User: A single tyrosine, the only one in its chain, lies on a strand of this target, a bacterial FeoA domain protein. I have a nanobody to go with it.

Target: MVPLTLIKPNRRCKVRASRGRHRHRNEALGFVPGEVLTIIQSDQGNLIVSLKDSRYALNKDQANSILVEDFDEHA

Starting nanobody: QVQLVESGGGSVQAGGSLRLSCAASGNTSSILSMGWFRQAPGKEREGVAALVRGFGITYYADSVKGRFTVSLDNAKNTVYLQMNSLKPEDTALYYCAALDNVVPIEDIREEDFDYWGQGTQVTVSA

The predicted pose of the binder on its target:
């Protein structure tokens, strides 16, 4: 599993864990193990992602705190 | 840590314009969203306008749409609020706020913002 920042746009990935000071915020918004997200855009390390048909903006530090499996990379 | 310093407040007659500035300093590379809130006497603080850096996404309260414009100068780490066609109802203490956390794009809320300025008074006389 890898930090979300390593996933390329338009790829599906599955949340495996959240770590650090953002963990509780991430989990409250639905970034919990097993959830599937898609990276919509990236700009200078910041991301827009789609999770459960909602869009979220993440800074680089936040995105690094979310550990995922790259679903499309293995498909 | 992020520090926010507001300027540009003052008194103006109804129909006038003001431009607020909020300069961010400190660990600014992590800031994802910046915006403006206001609190009128006897009222709860409310969101006025906000933007998400780098994506062209903005939010405006219905009461200010078409009159206020939020913008960002990334090189200066400064967010602006251009306030046109001011009304007495716009009288409030205006706060700059910043967020370095995850932001639900369609639901930007006061409790999500971590850093706050001291506020700058805007007074609009009839």
């Amino acid at each position: 599993m890898v930090p979300l920042t390593l996933i390329k746009p338009n790829r599906r990935c599955k949340v495996r864990a959240s770590r650090g000071r953002h963990r509780h915020r991430n989990e409250a918004l639905g970034f919990v193990p097993g959830e599937v997200l898609t990276i919509i855009q990236s700009d200078q390390g910041n991301l827009i992602v789609s999770l459960k048909d909602s869009r979220y903006a993440l800074n680089k530090d936040q995105a690094n705190s979310i550990l995922v499996e790259d679903f499309d990379e293995h498909a | 840590q992020v520090q926010l310093v507001e300027s540009g407040g003052g008194s103006v007659q109804a129909g006038g314009s003001l431009r607020l500035s909020c300069a961010a300093s400190g660990n600014t590379s992590s800031i994802l969203s910046m915006g403006w809130f206001r609190q009128a006497p006897g009222k709860e603080r409310e969101g006025v306008a906000a933007l998400v850096r780098g994506f062209g996404i903005t939010y405006y309260a219905d009461s200010v749409k078409g009159r206020f414009t939020v913008s960002l100068d990334n090189a200066k780490n400064t967010v602006y609020l251009q306030m046109n066609s001011l009304k007495p109802e716009d009288t409030a203490l205006y706060y700059c706020a910043a967020l370095d956390n995850v932001v639900p794009i369609e639901d930007i809320r006061e409790e999500d913002f971590d850093y706050w300025g001291q506020g700058t008074q805007v007074t609009v006389s009839a």

How should I read the results?

Expert: Every structure and binding effect here is computed, not measured. Numbering runs sequentially along each chain, without an antibody scheme. Mutations are in the nanobody, and the partners named are the target's. Each round is compared with the current lead, initially the starting design.

User: What about S30->T in CDR1 with D112->W in CDR3?

Expert: Neither has known partners, because the starting design cannot be placed reliably. The prediction stays level, and the placement remains uncertain.

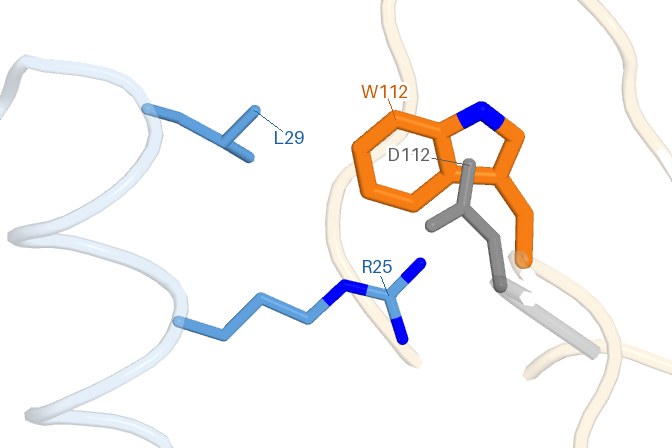
D112->W near target R25 and L29, with the old side chain gray, the new one orange and target residues blue. Here and below, any dashes link polar atoms that lie close in one sampled model; the discussion ignores those that don't recur across predictions.

User: And I57->F in CDR2 with D100->E in CDR3?

Expert: Their original contacts are equally unknown. The pair makes no real difference, and there is still no dependable complex to interpret.

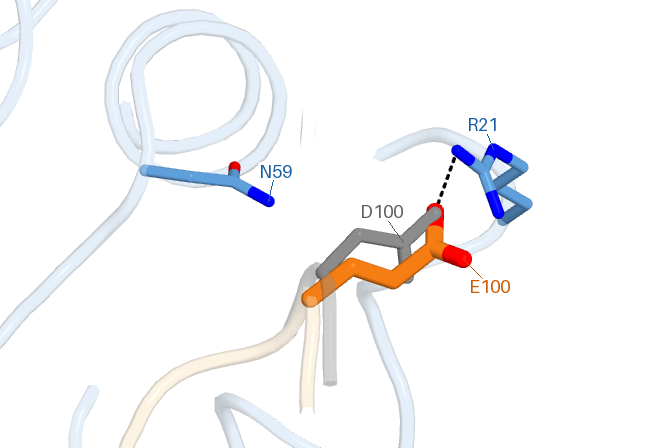
D100->E with target R21 and N59.

User: What do V103->I and P104->E do in CDR3?

Expert: Starting from that same uncertain placement, they come out ahead in the prediction and become the current lead. I103 lies against target A57, their backbones hydrogen bonded, while E104 bonds to S54 and rests on the tyrosine, Y56. Removing proline may help the loop pair with the target's strand, though this round cannot separate the mutations.

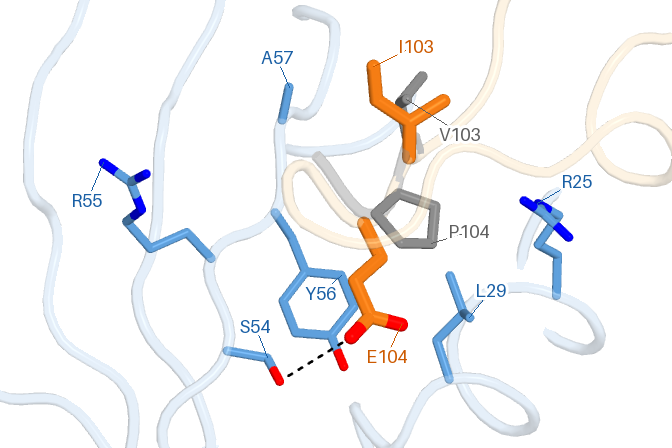
V103->I and P104->E beside target S54, R55, Y56 and A57.

User: Next, S30->A?

Expert: S30 now hydrogen bonds to target N59 through its backbone. The result is a draw. Alanine keeps that bond, so the hydroxyl seems dispensable.

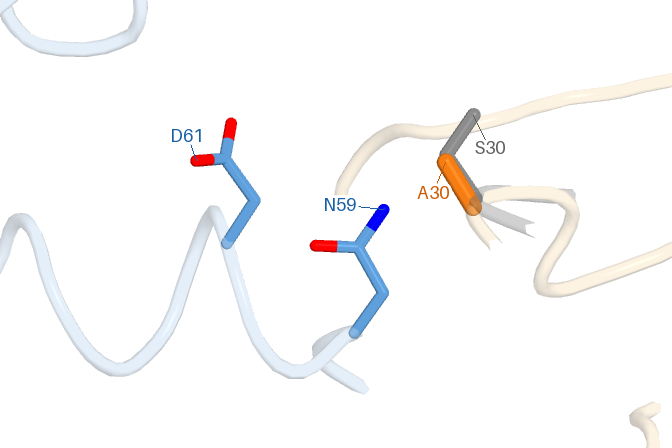
S30->A with target N59 and D61.

User: What about D100->S?

Expert: D100 also uses its backbone to reach target N59. The prediction hardly moves. Serine makes the same bond, which needs no negative charge.

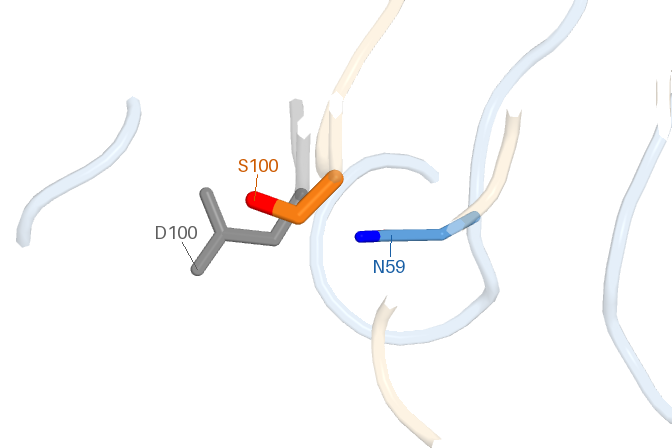
D100->S beside target N59.

User: How do L99->A and D114->R fare, at either end of CDR3?

Expert: Neither original residue touches the target consistently. Together they come out far ahead in the prediction and join the current lead. The replacements make no lasting contact either, but nanobody N101 trades target R25 and Q62 for hydrogen bonds to N59, one between backbones. Nanobody V52 reaches A57, and S30 loses its bond. One or both mutations may reposition the loop from its base.

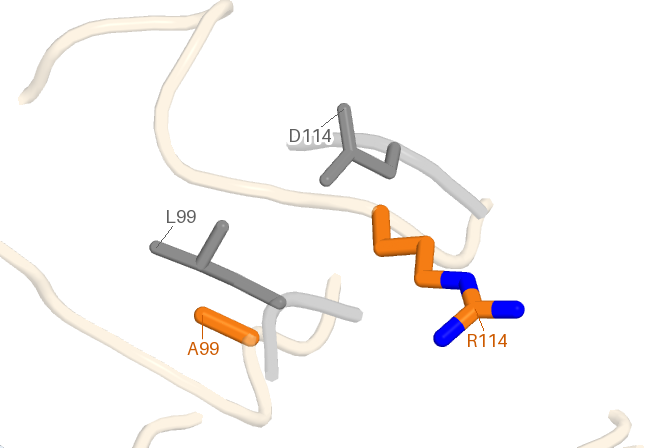
L99->A and D114->R, with no target residue close enough to draw.

User: What happens with N101->S and V102->N?

Expert: N101 holds those bonds to target N59, and V102 nestles among R25, L29, L58 and Q62. This pair falls behind in the prediction. S101 only grazes the target, while N102 keeps valine's neighbors and adds hydrogen bonds to R25 and Q62. The cost could be the lost N59 bonds, a polar group beside two leucines, or both.

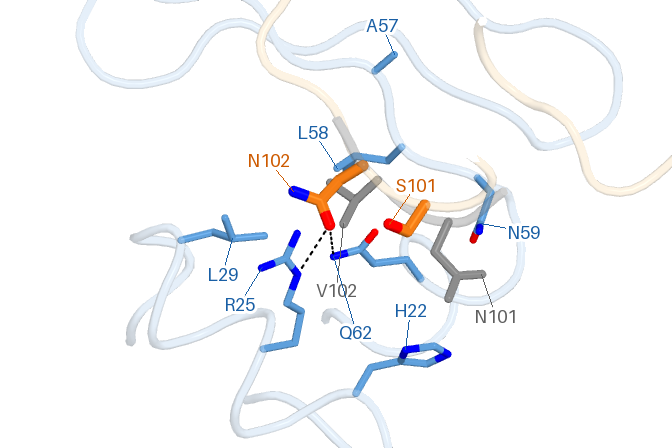
N101->S and V102->N among target R25, L29, L58, N59 and Q62.

User: And E104->Q with I105->A?

Expert: E104 rests on target Y56. I105 touches I48, R55 and Y56, and pairs its backbone with R55. The variant comes out far behind in the prediction. It can no longer be placed reliably, so there are no new contacts to read.

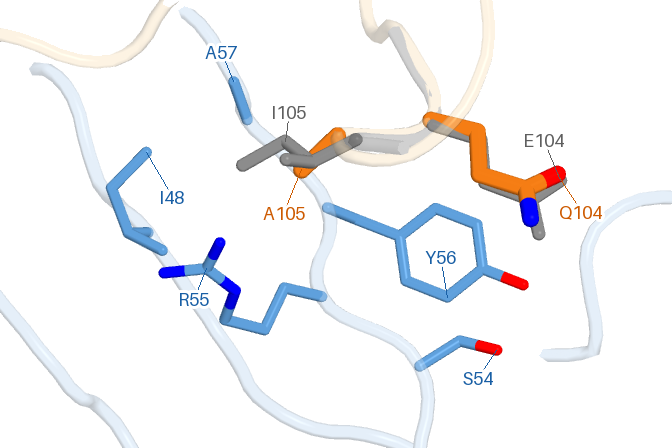
E104->Q and I105->A near target I48, R55 and Y56.

User: What does E104->Q do alone?

Expert: It changes only the residue lying on target Y56, and it finishes even with the current lead. Glutamine retains that contact and bonds to S54. The charge seems optional, which points to the lost isoleucine bulk at 105 as the previous round's problem.

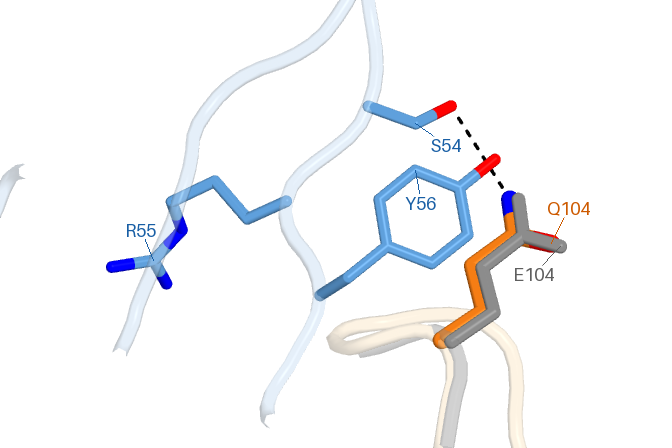
E104->Q with target S54, R55 and Y56.

User: How about I57->P with I103->F?

Expert: Nanobody I57 touches target I48, while I103 contacts and pairs backbones with A57. The prediction puts this design behind. F103 preserves both interactions, but P57 leaves I48, and nanobody N101 loses its N59 bonds. The missing hydrophobic contact may contribute, though either mutation could be responsible.

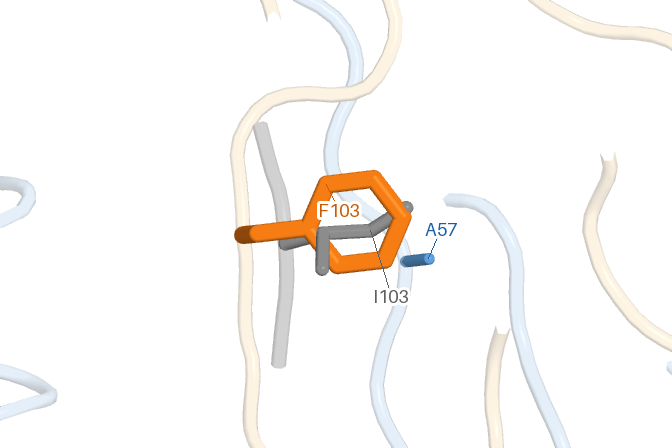
I103->F beside target A57.

User: What of I105->F with R109->D?

Expert: I105 sits against target I48, R55 and Y56, and R109 lies near the like-charged R25. The combination lands far behind in the prediction. F105 keeps its neighbors but loses the backbone bond to R55, and D109 finds no regular partner. The ring may push the strands apart, although the charge reversal could also matter.

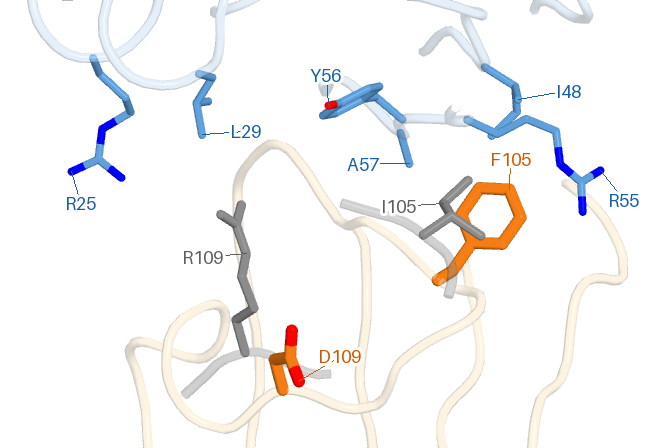
I105->F and R109->D with target R25, I48, R55 and Y56.

User: And I57->V by itself?

Expert: Isoleucine here reaches target I48. Valine comes out behind in the prediction. Like proline, it loses that contact, suggesting that the position needs isoleucine's reach.

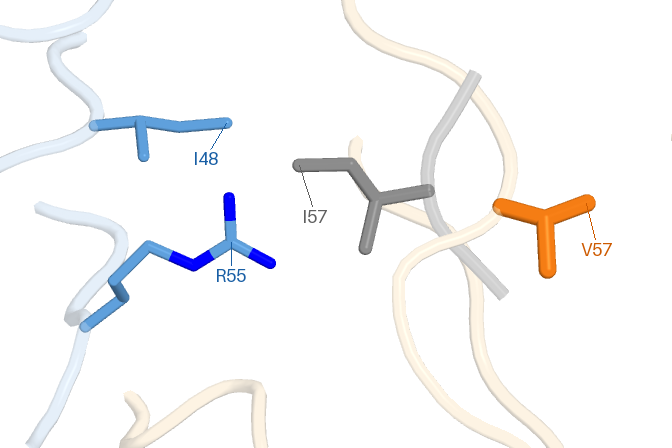
I57->V near target I48 and R55.

User: What if I103->V restores the starting residue?

Expert: I103 lies against target A57 and bonds to its backbone. The reversal comes out ahead in the prediction and becomes the current lead. Valine keeps only the backbone bond, while nanobody N101 settles against N59 and Q62, and E104 against S54. A smaller side chain may let its neighbors sit closer. This also suggests that P104->E drove the earlier gain.

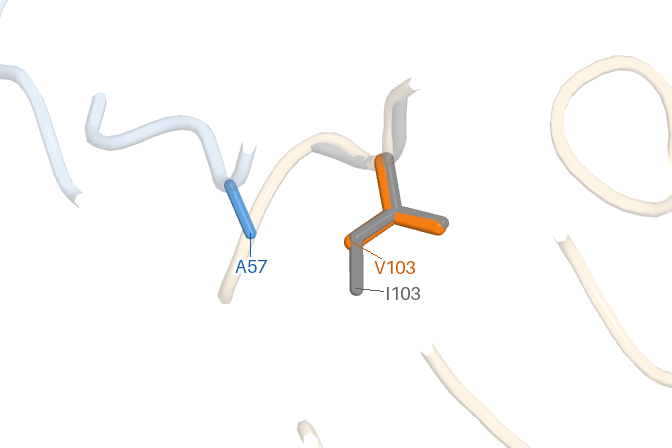
I103->V beside target A57.

User: And the same swap further along, I105->V?

Expert: I105 spans target I48, R55 and Y56. Here valine ends up behind in the prediction. It keeps the R55 backbone bond and touches A57 but misses I48, probably because it is too short.

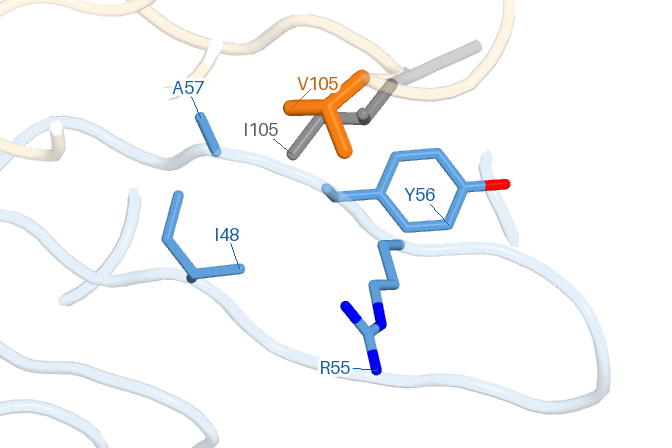
I105->V with target I48, R55, Y56 and A57.

User: How do D100->M and I105->L compare?

Expert: D100 supplies a backbone bond to target N59, and I105 has the contacts just described. The prediction is essentially unchanged. Both replacements preserve those interactions, and leucine apparently reaches I48 without crowding the backbone pairing.

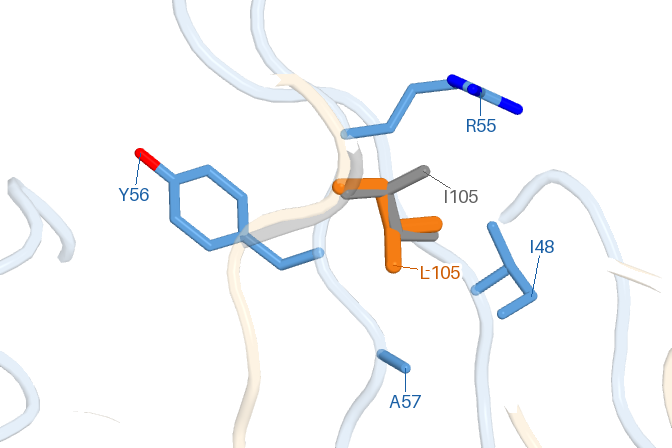
I105->L with target I48, R55, Y56 and A57.

User: What about F55->Y with D112->Q?

Expert: Nanobody F55, in CDR2, covers target Q41, S42, D43, N46, L47 and I48, and D112 forms a salt bridge with R25. The pair comes out far behind in the prediction. The new tyrosine retains only I48, and Q112 scarcely meets R25. The hydroxyl may not fit and the charge pairing is gone, but their shares are unknown.

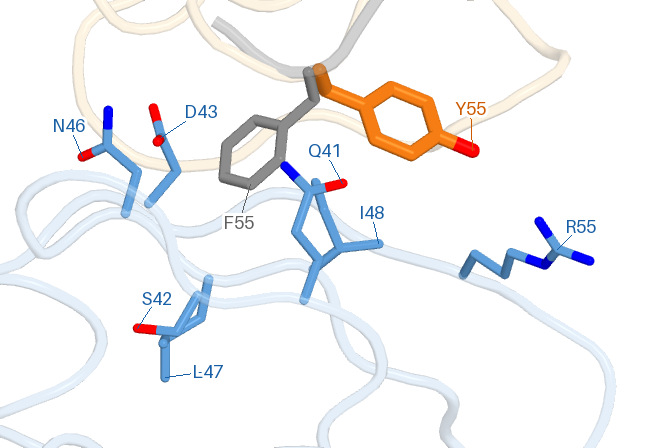
F55->Y with target Q41, S42, D43, N46, L47 and I48.

User: And D107->R in CDR3?

Expert: D107 has no persistent target partner. The prediction is a tie. Arginine finds none either, which probably explains the tolerance.

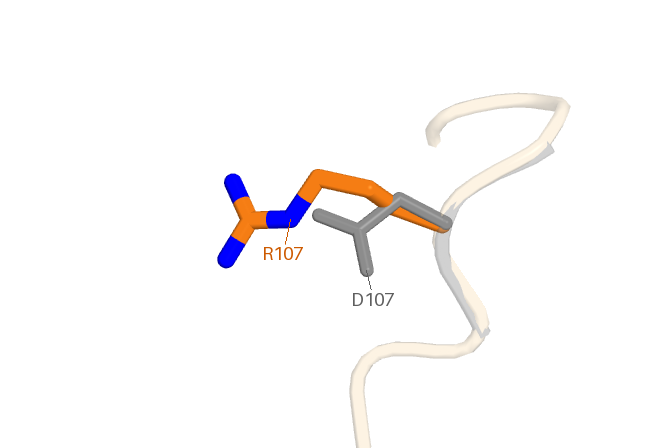
D107->R, with no target residue close enough to draw.

User: Which design is best overall?

Expert: The lead from the I103->V round, which carries L99->A, P104->E and D114->R. It comes out far ahead of the start in the prediction, with moderate confidence in its interface.

Final nanobody: QVQLVESGGGSVQAGGSLRLSCAASGNTSSILSMGWFRQAPGKEREGVAALVRGFGITYYADSVKGRFTVSLDNAKNTVYLQMNSLKPEDTALYYCAAADNVVEIEDIREEDFRYWGQGTQVTVSA

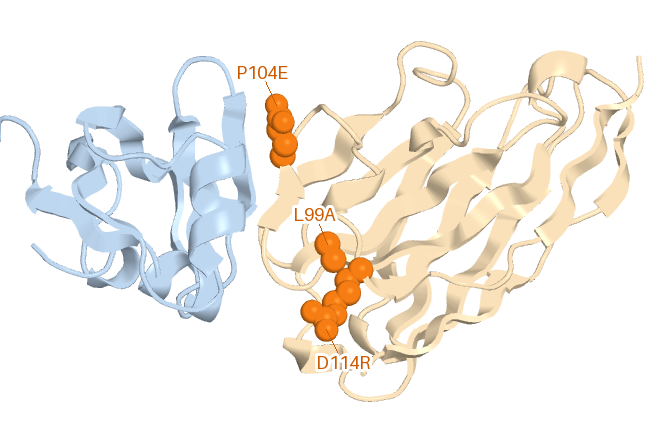
The final complex, with the target pale blue, the nanobody pale orange and side chains that differ from the start as orange spheres.

User: So what does this target want from a binder?

Expert: The predictions favor a CDR3 that pairs like a strand, with nanobody 101, 103 and 105 bonding to the backbones of target N59, A57 and R55. They prefer valine to isoleucine at 103, glutamate or glutamine at 104 against target Y56, and isoleucine or leucine at 105. Target I48 seems to want aliphatic side chains long enough to reach it from both 57 and 105. A99 and R114 are favored as a pair, apparently indirectly.

Nanobody F55 on its broad patch, N101 at target N59, V102 beside the target's leucines and D112 opposite R25 look worth keeping, though each was changed only alongside another mutation. Positions 30, 100 and 107 appear tolerant. The predictions argue against shortening 57 or 105 and, less certainly, against proline at 104 or an aromatic ring at 105.